# Mutating a minibinder against a viral terminase

The starting design was a 67-residue helical minibinder, modelled with its first and third helices against a terminase from a viral metagenome. The target sequence may represent just one domain.

Target: MKIIEALKKLKDLARKADDIKKLVKDHCAISSLEEEKYPNQSTKVSEWVQSYGDLLKEILRIRVAIQKTNIQTIVVIELNGKQVEKSIAEWIHRRRDLATMEKGIWDVLTDRGIVESVVKGPSGDPIHLKIRRFYDPSRRDIMKDALSSEPSIIDSRLEVVNAITDLVE

Starting design: SKEKRKFMYGTIDYLLKNFSLDEAKEQFEEVLEKVKENEPEFTEDDLELFELLAFQRLEEEEIYRGR

This is the structural model for those sequences.
Amino acid sequence: MKIIEALKKLKDLARKADDIKKLVKDHCAISSLEEEKYPNQSTKVSEWVQSYGDLLKEILRIRVAIQKTNIQTIVVIELNGKQVEKSIAEWIHRRRDLATMEKGIWDVLTDRGIVESVVKGPSGDPIHLKIRRFYDPSRRDIMKDALSSEPSIIDSRLEVVNAITDLVE
Amino acid sequence: SKEKRKFMYGTIDYLLKNFSLDEAKEQFEEVLEKVKENEPEFTEDDLELFELLAFQRLEEEEIYRGR
């Protein structure tokens, strides 16, 4: 079974579990003015409770299998002309927030609102105020641009990987 | 398409950023209904993919938020 097929099954199991929970909620008790919908309704409720538990066990099995597959499966993505090797789990962490957080450090490399100018010194001589940067603005701009595109590159690559990668069970 | 993917991922990113997981699930269902009603360019396959991408991201977020 591929990762995408496991995700589809997991979604279906979650829906079935919700459906059974609604049956239990709607049929666990009646008033004296209501009619029983099912023969042996106490037995039906017990069967639904058991089925709900069985669905949760299968959900757990598939969740663990997906996590195991994500940890041990290595994916290579080309970023800025370089081949980057990470597990699916590591790419998920990059996609979630870490790529954006890394871009954030380059985003704060500003001029701090400093403007180059000429001012009058104590003796009346001109003083040229220059900005001194402790970073390379060209490298900053390259890094910001590259990191801004990384989330969509990861998304596209992981869609393919999920379709071709066998689930580890 | 590329535009549909940007919409799907962008919507999911927005929901996860601005809502709790339970609220994000509810808001996603509202978005899905609006897309069905108002965006005829989205096929049934597009809607199925959108649901699956959202489901995957919500499952991942449950793992990463305080677990």
């Amino acid at each position: 079974m591929k990762i995408i097929e496991a995700l589809k099954k997991l979604k279906d199991l979650a829906r079935k579990a919700d459906d059974i929970k609604k049956l239990v909620k709607d049929h666990c008790a009646i008033s004296s003015l209501e009619e029983e919908k099912y023969p042996n309704q106490s037995t039906k409720v017990s069967e639904w409770v058991q089925s709900y538990g069985d669905l949760l066990k299968e959900i757990l099995r598939i969740r663990v299998a997906i996590q195991k597959t994500n940890i041990q499966t290595i994916v290579v993505i080309e970023l800025n002309g370089k081949q980057v090797e990470k597990s699916i789990a590591e790419w998920i962490h990059r996609r979630r927030d870490l790529a954006t957080m890394e871009k954030g450090i380059w985003d704060v490399l500003t001029d701090r609102g400093i403007v180059e100018s000429v001012v009058k010194g104590p003796s009346g001589d001109p003083i040229h105020l220059k900005i001194r940067r402790f970073y390379d603005p060209s490298r900053r701009d390259i890094m910001k641009d590259a990191l801004s595109s990384e989330p969509s590159i990861i998304d596209s690559r992981l869609e393919v990987v999920n379709a071709i990668t066998d689930l580890v069970e | 398409s590329k535009e549909k993917r940007k919409f799907m991922y962008g919507t999911i990113d927005y929901l996860l950023k601005n809502f709790s997981l339970d609220e994000a699930k509810e808001q996603f269902e509202e978005v899905l209904e609006k897309v069905k009603e108002n965006e005829p360019e989205f096929t049934e396959d597009d809607l199925e993919l959108f649901e699956l991408l959202a489901f995957q991201r919500l499952e991942e977020e449950e793992i990463y938020r305080g677990r």

The binder's first helix met target Arg95, Asp155 and Glu159. Its third ran from a patch around target Leu7 and Lys11, past Arg63 and Gln67, to Ile92, His93 and Arg96.

All structures, and all gains, losses or ties, were computed rather than measured. Each design mutated the baseline, meaning the best binder so far, initially the starting design.

## Arginine 5 to methionine, aspartate 13 to threonine, arginine 57 to leucine

Binder Arg5 formed a salt bridge with target Glu159, and binder Asp13 with target Arg95, whose positive charge lay near binder Arg57. Under these mutations, predicted affinity fell sharply. No reliable pose emerged, and losing the salt bridges may have outweighed any relief from repulsion.

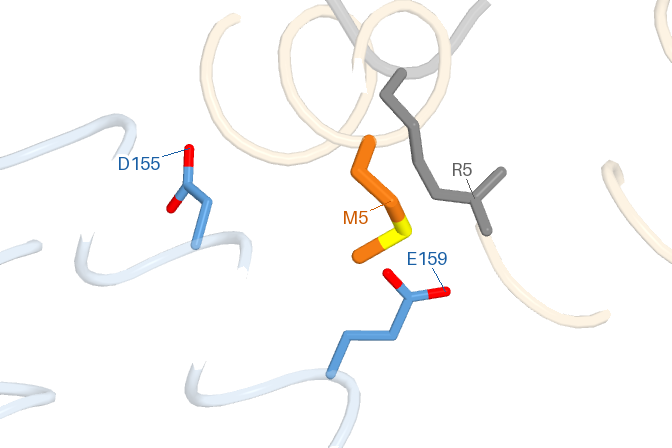
Arginine 5 to methionine near target Asp155 and Glu159, with old side chains gray, new ones orange and target residues blue in all close-ups. Here and below, any dashes link polar atoms that lie close in one sampled model; a bond that most other predictions lack is treated as absent in the text.

## Arginine 5 to tyrosine, leucine 52 to tryptophan, glutamate 59 to proline

Binder Arg5 paired with target Glu159, Leu52 rested on target Ile4, Leu7 and Lys8, and Glu59 bridged to target Arg63. Once these mutations were introduced, the design became a much weaker predicted binder. Its placement was uncertain. Proline, which lacks a backbone amide hydrogen, may have disrupted the third helix.

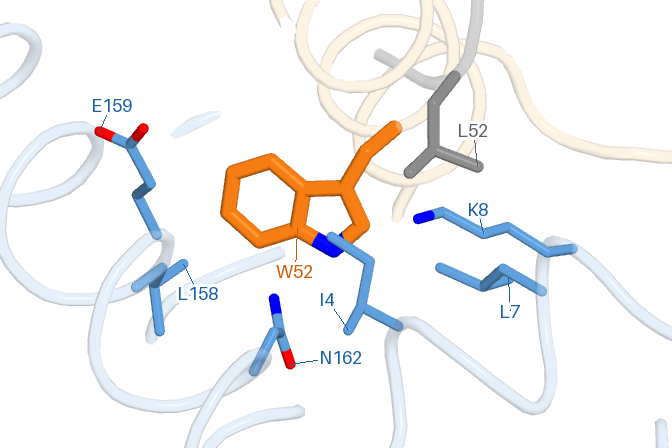
Leucine 52 to tryptophan near target Ile4, Leu7 and Lys8.

## Glutamine 56 to valine, glutamate 59 to tryptophan

Binder Gln56 touched target Leu7, while Glu59 met target Leu10 and Arg63. When both mutations entered the baseline, predicted binding was greatly weakened. The complex could not be modelled reliably. Tryptophan cannot form a salt bridge and valine suits helices poorly, so either could have contributed.

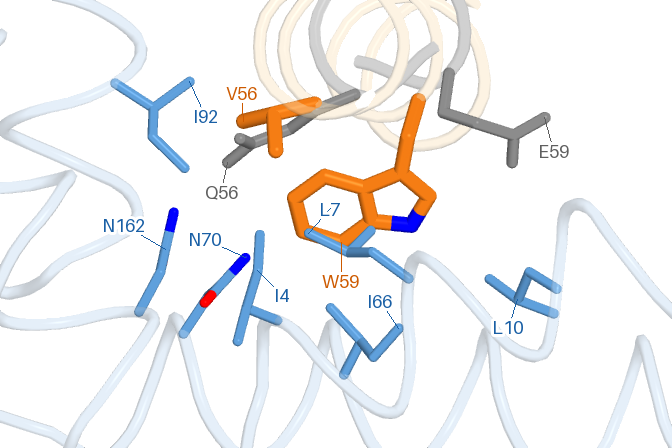
Glutamine 56 to valine and glutamate 59 to tryptophan near target Leu7 and Leu10.

## Phenylalanine 55 to tyrosine, tyrosine 64 to phenylalanine

Binder Phe55 lay against target Leu10 and Lys11, and Tyr64 against target Ile92, His93 and Arg96. Under this exchange, computed affinity dropped steeply. No trustworthy pose remained. Only a hydroxyl was added at one site and removed at the other, suggesting that at least one was sensitive to small changes.

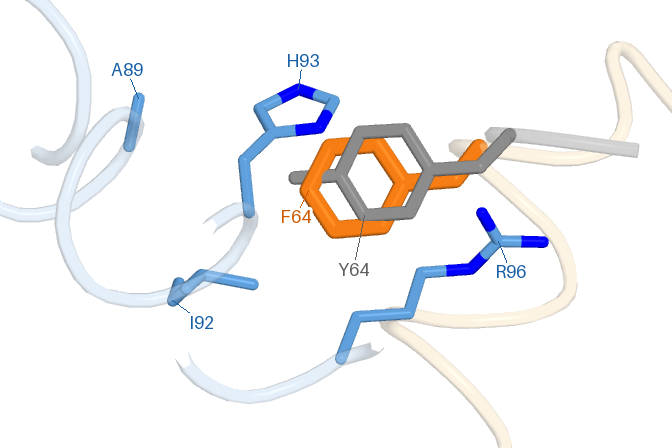
Tyrosine 64 to phenylalanine near target Ile92, His93 and Arg96.

## Tyrosine 9 to asparagine, leucine 49 to tyrosine, glutamate 60 to isoleucine

Binder Tyr9 contacted target Asp155 and hydrogen-bonded to target Glu159, which Leu49 only grazed. Binder Glu60 touched target Ile92. With these mutations in place, the binder was expected to be far weaker. Its position was unresolved, and asparagine may have been too short to replace the tyrosine.

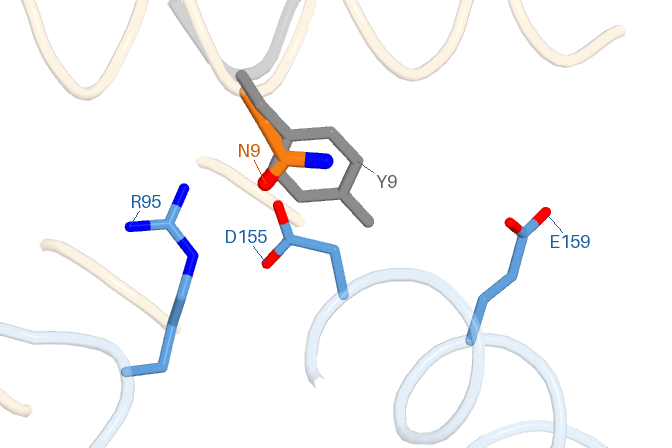
Tyrosine 9 to asparagine near target Asp155 and Glu159.

## Phenylalanine 55 to tyrosine, arginine 57 to glutamate, glutamate 59 to tryptophan

Binder Phe55 and Glu59 shared target Leu10, and binder Arg57 faced target Arg95. When these mutations were introduced, predicted binding was severely weakened. No dependable pose formed. Glutamate might have complemented target Arg95, but the design also gave up the bridge to target Arg63.

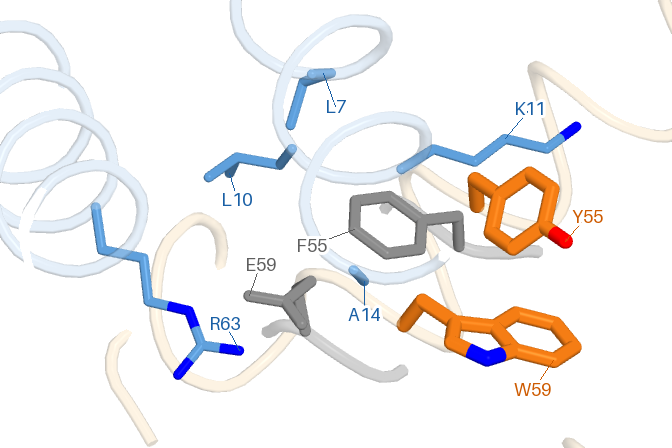
Phenylalanine 55 to tyrosine and glutamate 59 to tryptophan near target Leu10, Lys11 and Arg63.

## Phenylalanine 55 to glutamate, glutamate 59 to phenylalanine, tyrosine 64 to glutamate

The binder's Phe55 and Tyr64 rings covered target Leu10 and Ile92 respectively, while Glu59 paired with target Arg63. Under these mutations, modelled affinity moved far downward. The binder had no clear placement, plausibly because charges replaced rings at partly nonpolar sites while a ring replaced a paired charge.

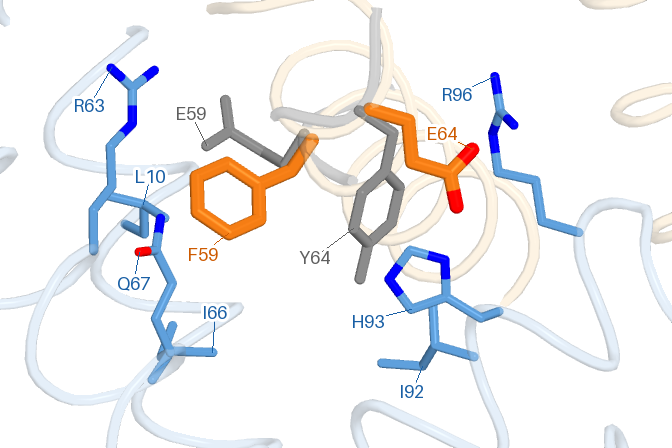
Glutamate 59 to phenylalanine and tyrosine 64 to glutamate, laid onto the baseline pose near target Arg63 and Ile92.

## Tyrosine 9 to arginine, tyrosine 64 to phenylalanine

Binder Tyr9 met target Asp155 and Glu159, and Tyr64 lay by target His93. Once both were replaced, the design became a far weaker predicted binder. Its pose was doubtful. Although arginine could pair with those target acids, the lost ring packing or hydroxyls may have mattered more.

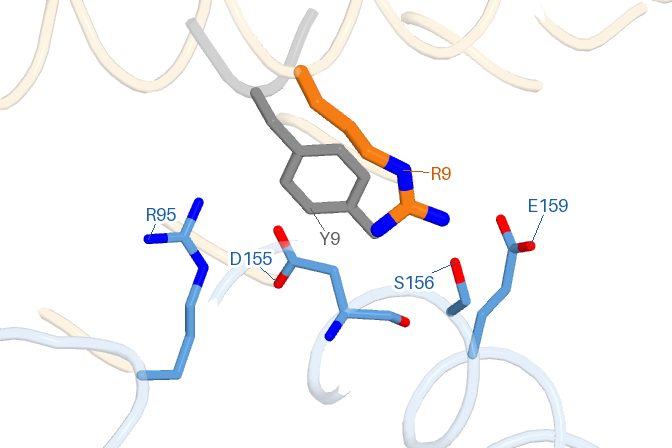
Tyrosine 9 to arginine near target Asp155 and Glu159.

## Glutamate 60 to lysine, tyrosine 64 to alanine

Binder Glu60 and Tyr64 both touched target Ile92. When these mutations entered the baseline, computed binding was much weakened. No convincing complex emerged. Alanine probably left the surface uncovered, and lysine added positive charge near the target's arginines.

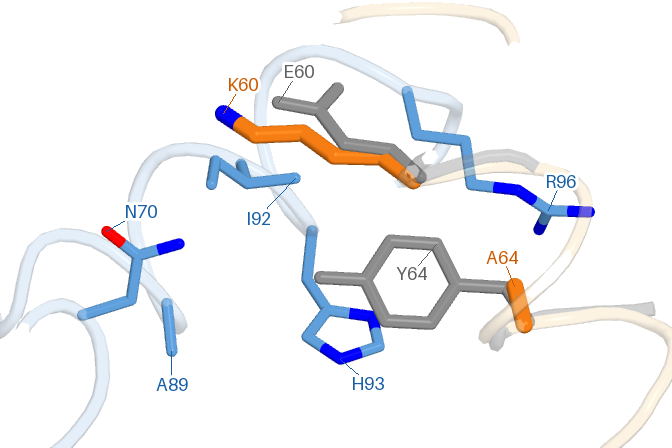
Glutamate 60 to lysine and tyrosine 64 to alanine, laid onto the baseline pose near target Ile92 and Arg96.

## Glutamate 51 to aspartate, phenylalanine 55 to isoleucine, isoleucine 63 to alanine

Binder Glu51 and Phe55 touched target Lys11, and binder Ile63 rested on target Gln67. Under these mutations, predicted affinity moved downward.

Binder Asp51 and Glu29 now bridged to target Lys11, and the backbone of Ala63 hydrogen-bonded to target Gln67. However, binder Ile55 met target Leu7, Lys8 and Lys11 without reaching Leu10. Binder Leu52 left target Leu7, and Leu53 took over from Arg5 in packing against target Glu159. The new polar contacts apparently did not compensate for the disturbed packing.

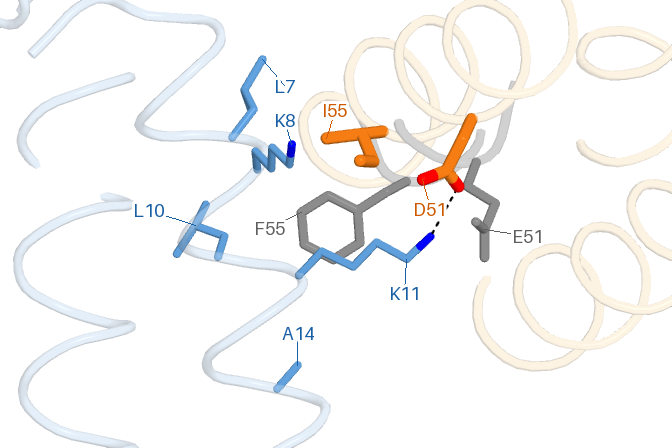
Glutamate 51 to aspartate and phenylalanine 55 to isoleucine near target Leu7, Leu10 and Lys11.

## Glutamate 39 to asparagine, arginine 57 to lysine

Binder Glu39 sat in a loop without steady target contact, while Arg57 lay near target Arg95. Once these mutations were made, the binder was predicted to be much weaker. Its placement became unreliable. Lysine kept the positive charge, and the contacts did not explain so large a loss.

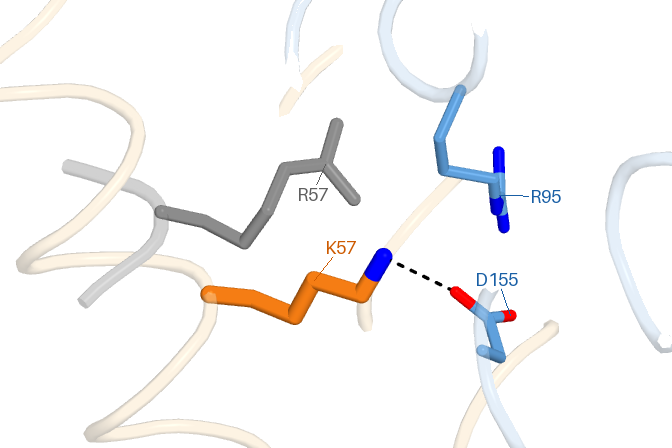
Arginine 57 to lysine near target Arg95 and Asp155.

## Arginine 5 to valine, phenylalanine 55 to serine

Binder Arg5 bridged to target Glu159, and Phe55 covered target Leu10 and Lys11. When both mutations were introduced, expected binding weakened greatly. No credible pose survived, probably because the smaller side chains gave up both a charge pair and broad packing.

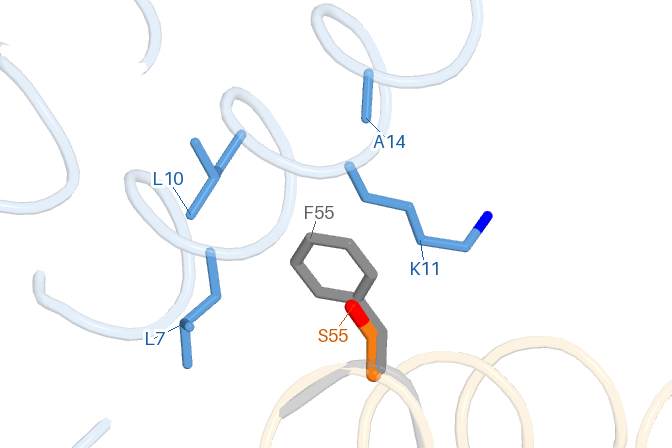
Phenylalanine 55 to serine, laid onto the baseline pose near target Leu10 and Lys11.

## Leucine 58 to isoleucine, isoleucine 63 to glutamate

Binder Leu58 had no lasting target contact, and Ile63 lay against target Gln67. Under these mutations, predicted affinity moved upward, and this design became the baseline.

Binder Glu63 kept the packing and added a hydrogen bond to target Gln67, whose amide suits a polar partner. Binder Ile58 stayed off the interface, and Glu61 lost its packing against target Arg96. The hydrogen bond was the likelier benefit, although neither mutation was tested alone.

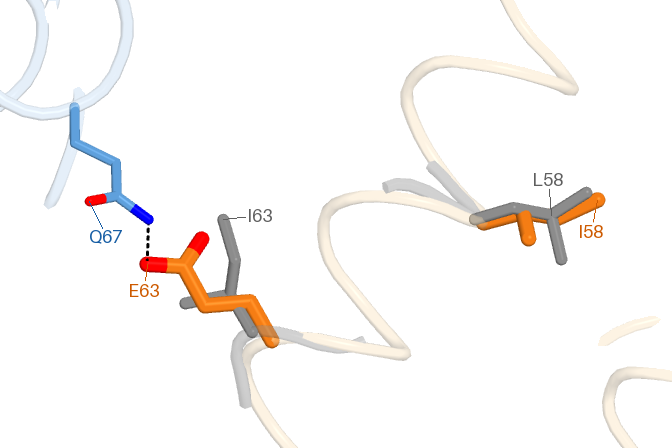
Leucine 58 to isoleucine and isoleucine 63 to glutamate, with target Gln67.

## Phenylalanine 55 to tryptophan, glutamate 60 to tryptophan, tyrosine 64 to aspartate

Binder Phe55 met target Leu10 and Lys11, and Glu60 met target Ile92. Binder Tyr64 now touched target His93 and hydrogen-bonded to target Arg96. Once these mutations were introduced, the design became a far weaker predicted binder.

Binder Trp60 reached target Ile92 and Arg95, while Asp64 and Glu51 bridged to target Arg96 and Lys11 respectively. Yet Trp55 lost target Leu10, Asp64 lost target His93, and Leu52 lost target Leu7. Close packing again seemed to matter more than added salt bridges.

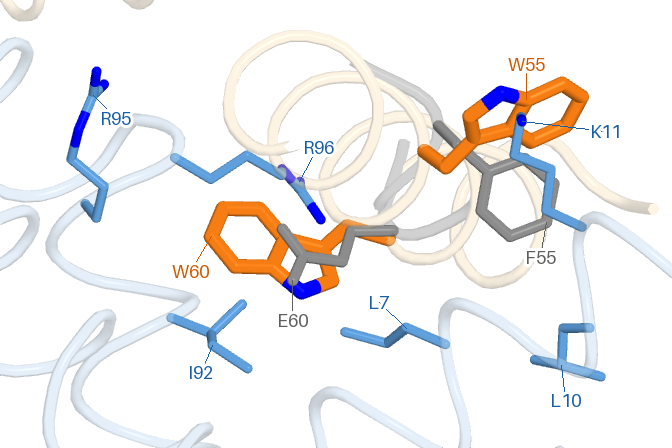
Phenylalanine 55 and glutamate 60, each to tryptophan, near target Leu10, Lys11, Ile92 and Arg95.

## Glutamate 39 to isoleucine, arginine 57 to tyrosine, tyrosine 64 to phenylalanine

Binder Glu39 lay off the interface, Arg57 faced target Arg95, and Tyr64 hydrogen-bonded to target Arg96. When these mutations entered the baseline, modelled binding was sharply weakened. The pose was uncertain. Losing the Tyr64 hydroxyl was one possible cause, alongside the altered loop and the new tyrosine.

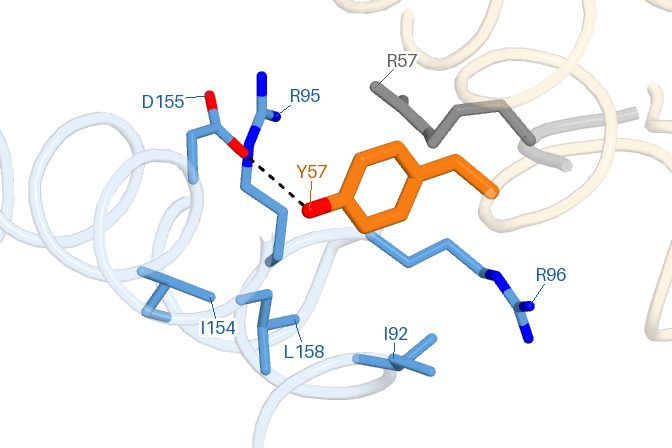
Arginine 57 to tyrosine near target Arg95, Arg96 and Asp155.

## Glutamate 29 to aspartate, alanine 54 to histidine, arginine 57 to phenylalanine

Binder Glu29 and Ala54 made no steady target contacts, while Arg57 remained near the like charge of target Arg95. Under these mutations, predicted affinity rose greatly, and this design became the baseline.

Binder Phe57 lay against target Arg95 and Arg96. Binder Tyr64 left target Arg96, met Ala89 and Ile92, and hydrogen-bonded to Asn70. An aromatic face can stack against arginine, so exchanging repulsion for packing plausibly helped. Binder Asp29 and His54 stayed off the interface but may have contributed indirectly.

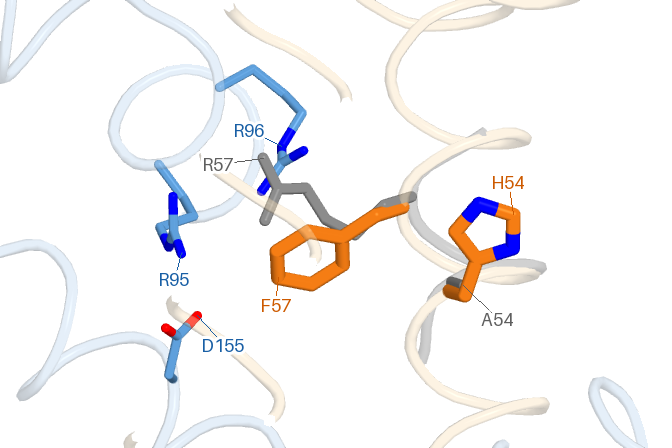
Alanine 54 to histidine and arginine 57 to phenylalanine, with target Arg95 and Arg96.

## Tyrosine 9 to arginine, glutamate 51 to tryptophan

Binder Tyr9 still contacted target Asp155 and Glu159, while Glu51 only brushed target Lys11. Once both were mutated, the binder was expected to be much weaker. It could not be placed reliably. As before, arginine may have been a poor substitute for the ring, though the tryptophan could also have interfered.

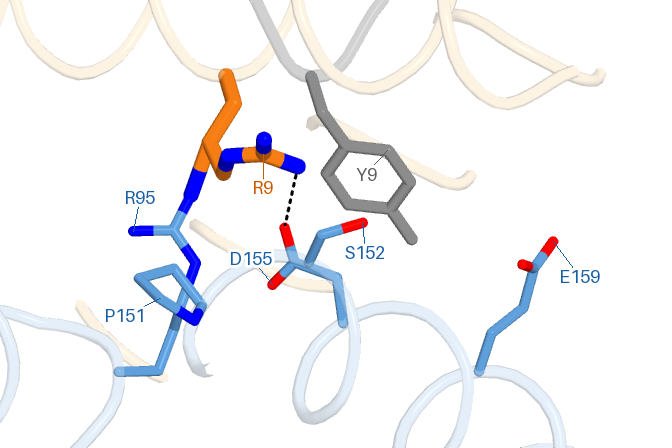
Tyrosine 9 to arginine near target Arg95, Asp155 and Glu159.

## Lysine 2 to glutamate, aspartate 29 to glutamate, phenylalanine 57 to tyrosine

Binder Lys2 and Asp29 lacked steady target contacts, and Phe57 rested on target Arg95 and Arg96. When these mutations were introduced, predicted binding was greatly weakened.

Binder Tyr57 kept target Arg95 and hydrogen-bonded to Asp155, but left Arg96. Binder Tyr64 returned to target Arg96, losing Asn70 and Ala89, and Tyr9 lost its packing against target Glu159. The new hydroxyl may have pulled the ring out of place, although Glu2 and Glu29, both off the interface, could not be excluded.

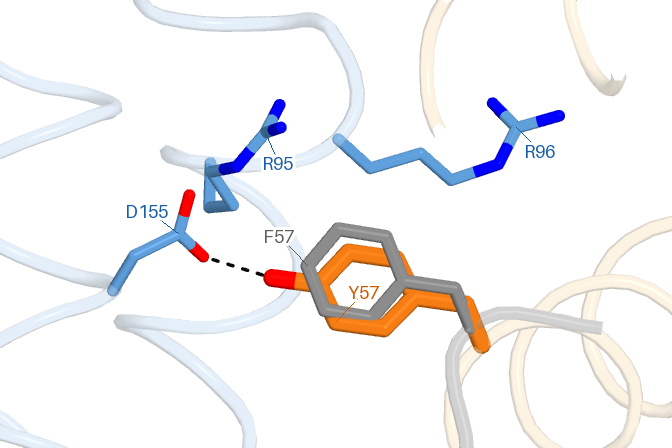
Phenylalanine 57 to tyrosine near target Arg95, Arg96 and Asp155.

## The final design and what the target favored

The best design carried Asp29, His54, Phe57, Ile58 and Glu63. It had a confidently modelled interface and was predicted to bind far better than the start.

Final design: SKEKRKFMYGTIDYLLKNFSLDEAKEQFDEVLEKVKENEPEFTEDDLELFELLHFQFIEEEEEYRGR

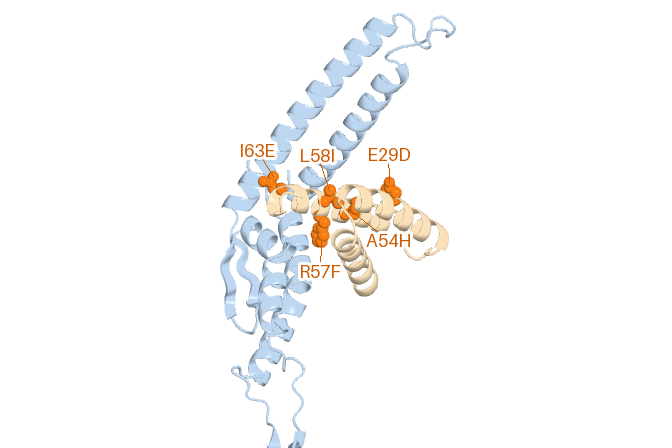
The whole final complex, with the target pale blue, the binder pale orange and side chains differing from the start as orange spheres.

Because mutations always came in groups, preferences at single positions remained inferences. The predictions favored nonpolar binder side chains, Leu52 and Phe55, against the target's Ile4, Leu7 and Leu10 patch. They favored an uncharged ring, Phe57, against target Arg95 and Arg96. They also favored binder tyrosines that both packed and hydrogen-bonded, with Tyr9 at target Glu159 and Tyr64 between target Ile92 and Asn70.

Around these, the favored design matched polar partners. Binder Arg5 paired with target Glu159, Asp13 with target Arg95, Glu59 with target Arg63, Glu60 and Glu61 with target Arg96, and Arg65 with target Asp97. Binder Glu63 accepted a hydrogen bond from target Gln67.

The predictions argued against replacing binder Tyr9, Phe55 or Tyr64, even with similar rings at 55 or 64, and against positive charge or tyrosine at 57. They also discouraged removing the charges at binder positions 5 and 59, or trading close packing for extra salt bridges.